# Interface substitutions in a minibinder against a Ciceribacter YARHG domain-containing protein

Target sequence: MLTIVVPLCAVTSEQVFAQDYDRMSCDELWYERNAIYAAKGYCFKTDRARSVFGRACFPPFGKLTRNETQRVNLIEQWERYYGCR

Starting binder, 92 residues: GKEEELIKKIFKPLDGMAKAVAKLRIAAAKELVKTGKPSLSDEEKKIAKKLRAEIKSFLKSDKWKILLKYYGEEAKGHKEEIKDDYKFLKKQ

In silico complex, binder last:
Amino acid sequence: MLTIVVPLCAVTSEQVFAQDYDRMSCDELWYERNAIYAAKGYCFKTDRARSVFGRACFPPFGKLTRNETQRVNLIEQWERYYGCR
Amino acid sequence: GKEEELIKKIFKPLDGMAKAVAKLRIAAAKELVKTGKPSLSDEEKKIAKKLRAEIKSFLKSDKWKILLKYYGEEAKGHKEEIKDDYKFLKKQ
């Protein structure tokens, strides 16, 4: 699916989702995943996350909605595919 | 319990400030990833300036001094977080 060569004006919403993550570097994927957590007040512990997002740490303390969890799972699948970390 | 609800109420302004700063940090991080330099828009910088002043005022307030005196261990963690956030906002 992601290998389809399609003009930008013809990209569907499904291909946009897949192309966005499948064209991201490991740093971009890391940012996208952790930005979801940061917006939800996750209490970051690692030096890398704290240097970028601060500690954050406010309600709901990183508790994600169903849609946010699905996005994180997808991002993590791409991180695993690329061998990030 | 009732003690947990009282503590939440006492520290609620800190949660609000932390959430507002997190939105700005997320925006700056998006630019950092794209360009190698964190930056905020002119509107976001205006919000940062207002938020910086709000934090400074809170740290001078009697409410904060009372929290440090009577809830010191919990307040110490918040103090370090607020200082880091203030430093971030000053750079914007």

Binder helix 2 lies across the target's aromatic residues Tyr31 and Phe53, both in helices, and Phe58, in a loop. From helix 5, binder Glu81 reaches target Arg55 in that same loop.

All structures are computed, and every effect on binding is judged from a model's assessment of the interface, not from measurement. Each candidate carries two binder substitutions and is compared with its parent, the best design so far.

## Lys19 to Arg, Ala22 to Tyr

Both original residues rest against target Phe58. Predicted affinity decreases sharply, and no reliable binding arrangement emerges. The rigid tyrosine ring may fit poorly here, although arginine could also contribute.

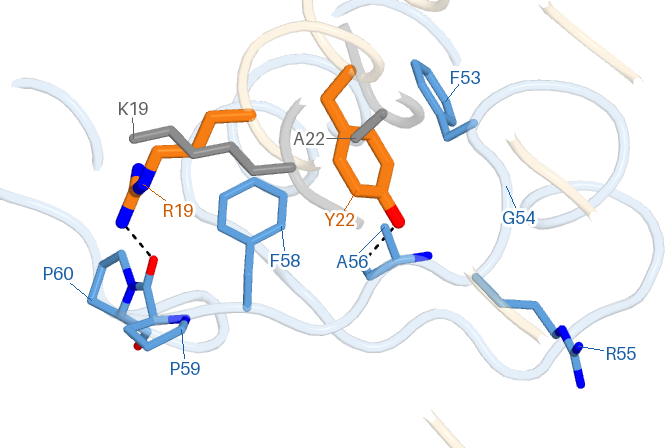
Lys19 to Arg and Ala22 to Tyr near target Phe53 and Phe58, with old side chains gray, new ones orange and target residues blue. These views use one predicted model apiece and draw its polar contacts as dashes; the discussion ignores those that don't recur across predictions.

## Asp15 to Ala, Ala22 to Gly

Binder Asp15 touches target Phe58 and Pro59, while Ala22 shares Phe58. Shortening both is computed to be strongly unfavorable. Lost packing, or a helix loosened by glycine, could be responsible.

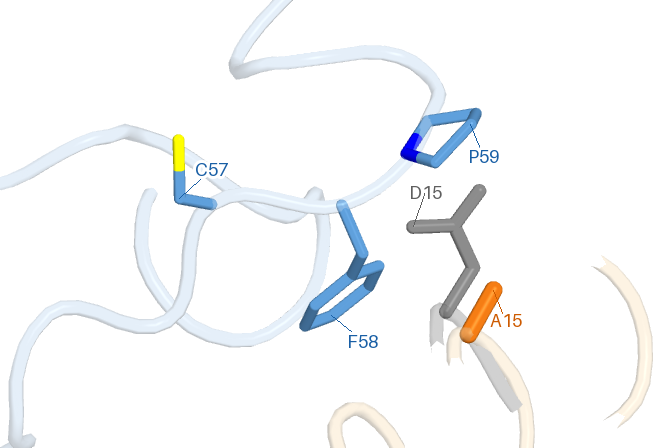
Asp15 to Ala, overlaid on the parent's pose beside target Phe58 and Pro59.

## Arg25 to Ala, Glu81 to Ala

Binder Arg25 lies against target Phe53 and Gly54, and Glu81 forms a salt bridge with target Arg55. With two alanines, predicted affinity decreases greatly, plausibly because methyl groups cannot replace either interaction.

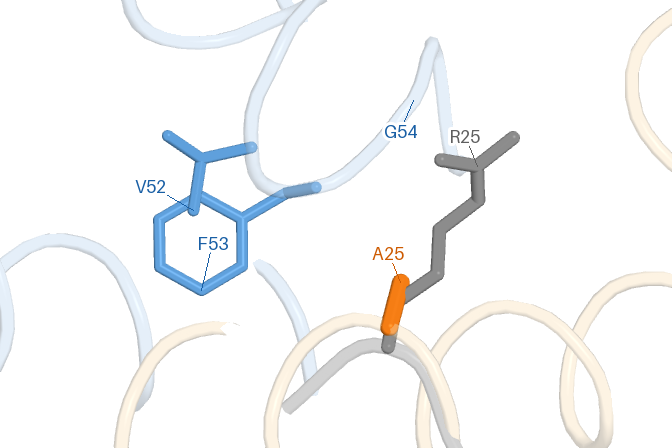
Arg25 to Ala, overlaid on the parent's pose near target Phe53 and Gly54.

## Arg25 to Gln, Lys30 to Leu

Neutral residues replace Arg25, beside target Phe53 and Gly54, and Lys30, on target Tyr31. The pair is computed to be highly unfavorable. The binder's placement becomes uncertain, so contacts cannot identify the cause.

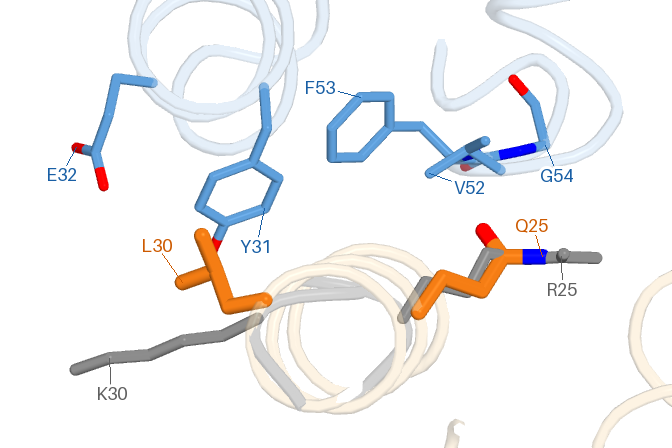
Arg25 to Gln and Lys30 to Leu, superposed on the parent near target Tyr31 and Phe53.

## Lys30 to Ile, Glu81 to Leu

Hydrophobic side chains replace the charged partners of target Tyr31 and Arg55, respectively. A large decrease in predicted affinity follows. Leucine cannot form a salt bridge, which may be part of the reason.

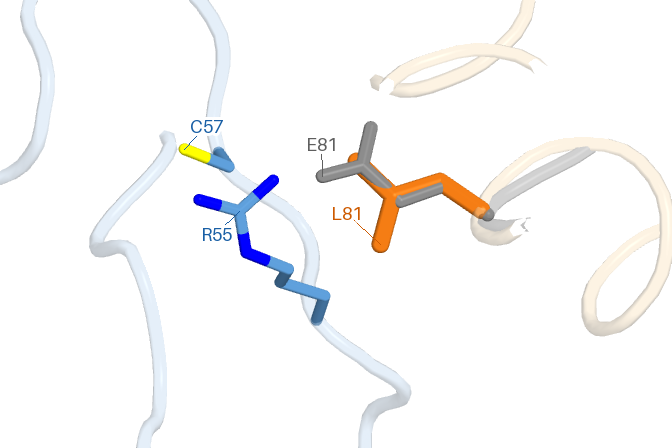
Glu81 to Leu, superposed on the parent beside target Arg55 and Cys57.

## Ala22 to Leu, Lys30 to Ser

In the parent, Ala22 meets target Phe58 and Lys30 meets target Tyr31. Predicted affinity decreases steeply. Branched leucine may sit awkwardly, or serine may be too short to cover the tyrosine.

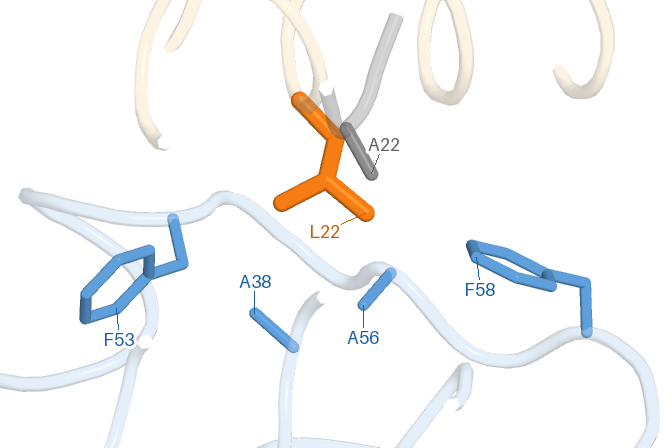
Ala22 to Leu among target Ala38, Phe53, Ala56 and Phe58.

## Lys19 to Gln, Lys30 to Leu

These lysines contact target Phe58 and Tyr31, respectively. Predicted affinity is essentially unchanged, and the parent is retained.

Binder Gln19 keeps the Phe58 contact, Leu30 shifts to target Ala35, and binder Leu32 picks up Tyr31. Binder Ala18 leaves Phe58, while Glu81 loses its salt bridge and touches target Ala56. Gains and losses apparently balance. Tolerance of Leu30 here suggests that Arg25 to Gln drove the earlier decrease.

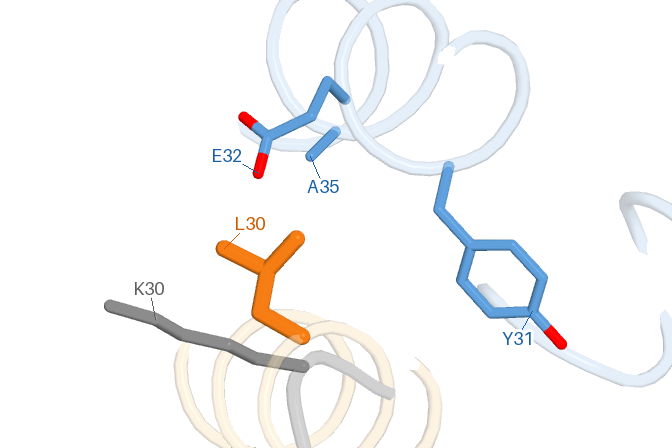
Lys30 to Leu near target Tyr31, Glu32 and Ala35.

## Arg25 to Lys, Val33 to Asn

Lysine preserves the charge beside target Phe53 and Gly54, while asparagine replaces a valine touching target Glu28 and Tyr31. The combination is computed to be very unfavorable. Charge alone may not replace arginine's flat guanidinium group, or position 33 may need a nonpolar residue.

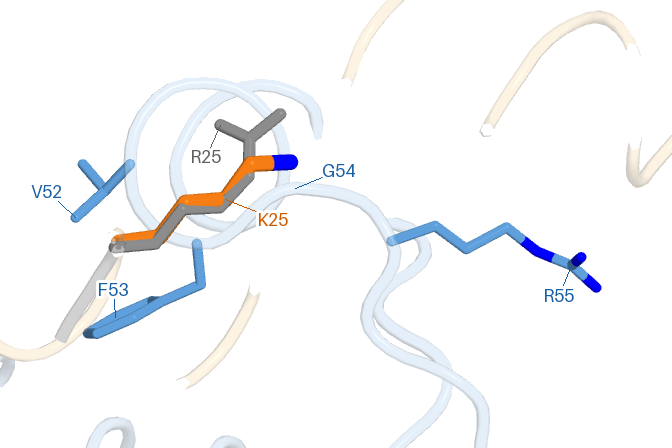
Arg25 to Lys, placed in the parent's pose near target Phe53 and Gly54.

## Ala18 to Ile, Arg25 to Ile

Binder Ala18 adjoins target Phe58, and Arg25 covers target Phe53 and Gly54. With isoleucine at both positions, predicted affinity decreases substantially. One possible reason is that isoleucine lacks arginine's reach.

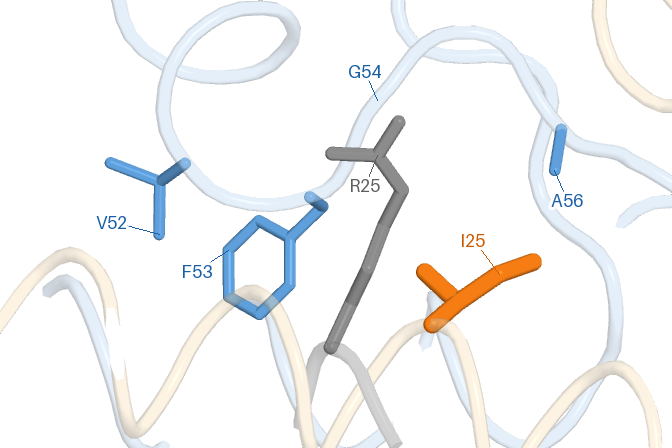
Arg25 to Ile beside target Val52, Phe53, Gly54 and Ala56.

## Asp15 to Phe, Arg25 to Tyr

Aromatic residues replace Asp15, at target Phe58 and Pro59, and Arg25, at target Phe53 and Gly54. This is computed to be strongly unfavorable. No dependable complex results, suggesting that adding rings near target rings is not enough.

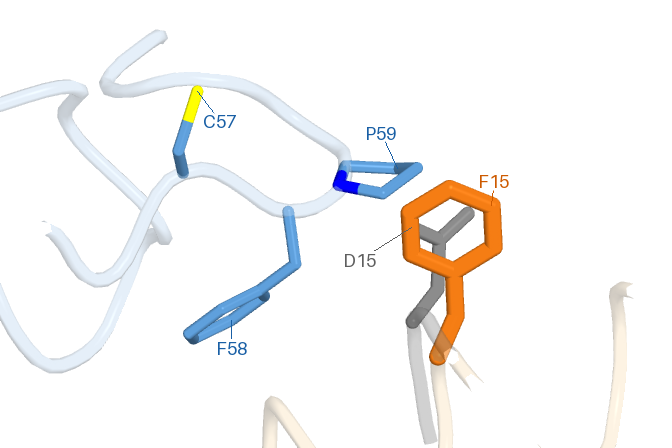
Asp15 to Phe, overlaid on the parent's pose beside target Phe58 and Pro59.

## Arg25 to Phe, Ile26 to Ala

Binder Arg25 touches target Phe53 and Gly54. Its neighbor Ile26 nestles among target Ala38, Ala39 and Phe53, with a backbone hydrogen bond to target Tyr31. Predicted affinity decreases sharply on replacing both. Alanine probably leaves this hydrophobic patch underfilled, though the loss of arginine may also matter.

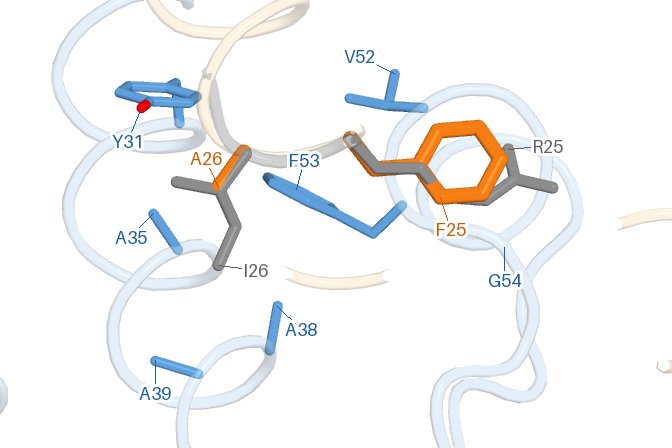
Arg25 to Phe and Ile26 to Ala, superposed on the parent near target Tyr31, Ala38 and Phe53.

## Lys19 to Val, Ile26 to Leu

Binder Lys19 lies along target Phe58, and Ile26 against target Ala38, Ala39 and Phe53. The exchange is computed to be highly unfavorable. Leucine preserves size and hydrophobicity, so shape may matter at position 26; alternatively, valine may suit the helix poorly.

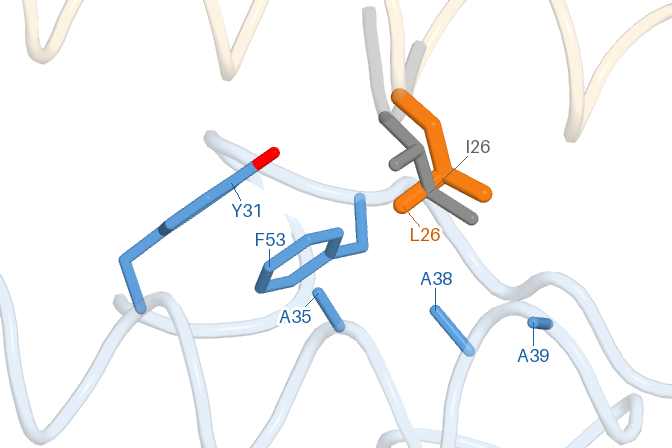
Ile26 to Leu among target Tyr31, Ala38, Ala39 and Phe53.

## Ile26 to Ala, Glu81 to Ser

Small residues replace the isoleucine on target Ala38, Ala39 and Phe53 and the glutamate paired with target Arg55. Predicted affinity decreases greatly, perhaps because both binder helices give up contact surface.

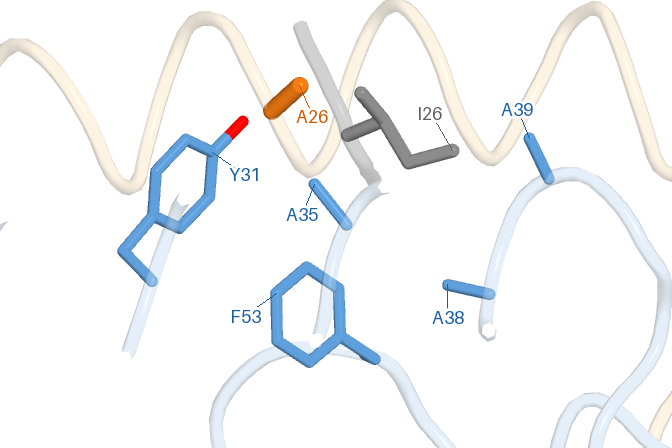
Ile26 to Ala facing target Ala38, Ala39 and Phe53.

## Lys19 to Asn, Arg25 to Tyr

The original lysine meets target Phe58, and the arginine target Phe53 and Gly54. This candidate is computed to be very unfavorable. Its contacts are uncertain, but the result fits a preference for arginine at position 25.

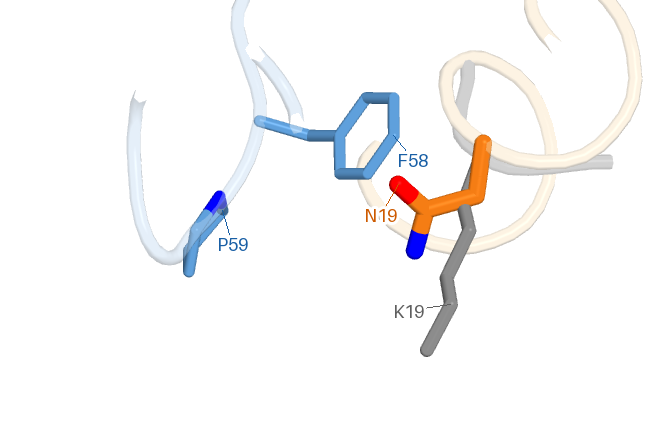
Lys19 to Asn, placed in the parent's pose near target Phe58 and Pro59.

## Ala18 to Pro, Val33 to Ile

Binder Ala18 touches target Phe58, while Val33 touches target Glu28 and Tyr31. Predicted affinity increases, and this candidate becomes the parent.

Both new residues keep those contacts, and Pro18 adds target Ala56. Binder Asp84 now rests against target Arg55 and hydrogen-bonds to its backbone. Binder Glu81 gains Ala56 but loses its salt bridge, and Asp15 leaves target Pro59. Slightly larger nonpolar side chains may improve packing and reseat helix 5, although neither substitution can be credited alone.

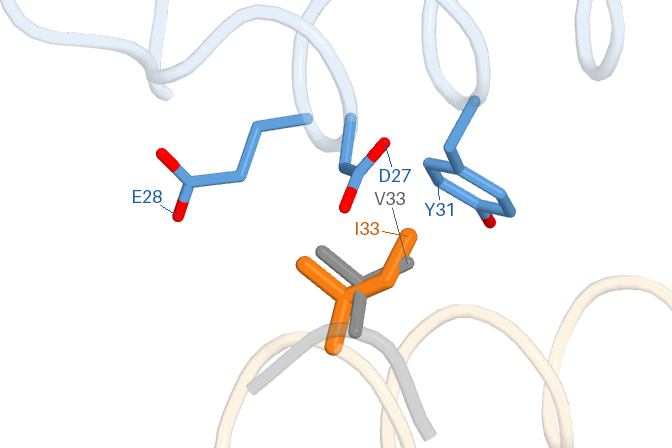
Val33 to Ile beside target Asp27, Glu28 and Tyr31.

## Ala22 to Met, Ala29 to Gly

In the new parent, Ala22 contacts target Phe58 and Ala29 contacts target Tyr31. The pair is computed to be favorable and is kept.

Binder Met22 spans target Ala38, Phe53 and Phe58, whereas Gly29 only grazes target Tyr31 and Val52. Flexible, unbranched methionine may fill a space that leucine and tyrosine fit poorly. However, those were tried in a different parent with different accompanying substitutions, and glycine's contribution is unresolved.

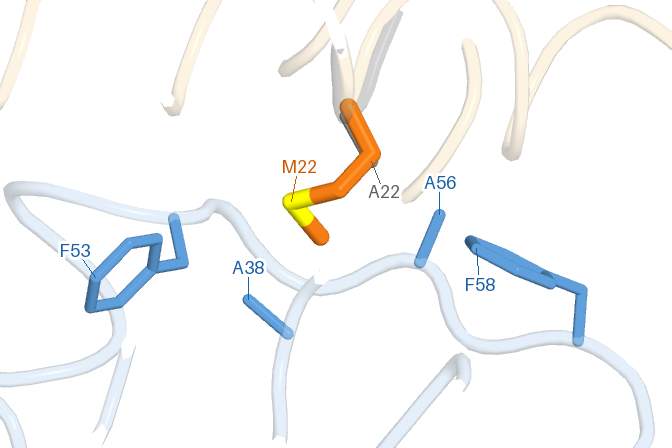
Ala22 to Met among target Ala38, Phe53, Ala56 and Phe58.

## The resulting design

The best design combines Pro18, Met22, Gly29 and Ile33. Its interface is confidently modelled, and its predicted affinity is far above that of the starting binder.

Final sequence: GKEEELIKKIFKPLDGMPKAVMKLRIAAGKELIKTGKPSLSDEEKKIAKKLRAEIKSFLKSDKWKILLKYYGEEAKGHKEEIKDDYKFLKKQ

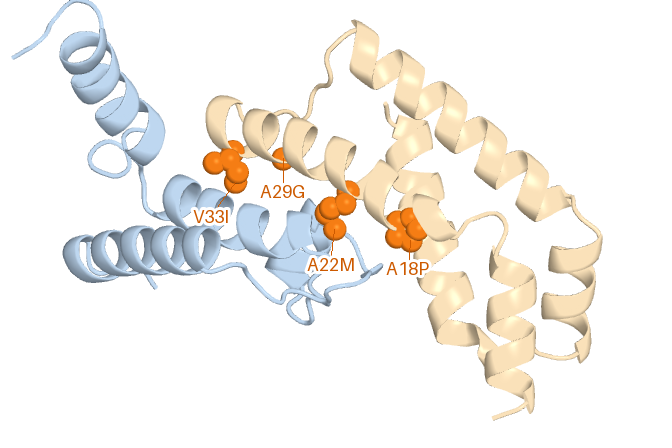
The final complex, with the target pale blue, the binder pale orange and side chains that differ from the start as orange spheres.

## What the target wants from a binder

The predictions favor a largely nonpolar helix face over the target's aromatic residues. Binder Pro18 and Lys19 cover target Phe58, flexible Met22 links Phe58 to target Phe53 and Ala38, and branched Ile26 fills the patch at target Ala38, Ala39 and Phe53. Binder Arg25 lies over target Phe53 and Gly54, while Lys30 and Ile33 meet target Tyr31. The two lysines can be replaced together by Gln19 and Leu30.

On helix 5, the modelled interface places acidic residues around target Arg55: Glu80 supplies the final salt bridge, Glu81 packing, and Asp84 a hydrogen bond to the backbone.

The predictions argue most consistently against replacing Arg25, and also against altering Ile26 or Glu81, or placing Gly, Leu or Tyr at position 22. Because every substitution comes paired with another, these single-position preferences remain inferences.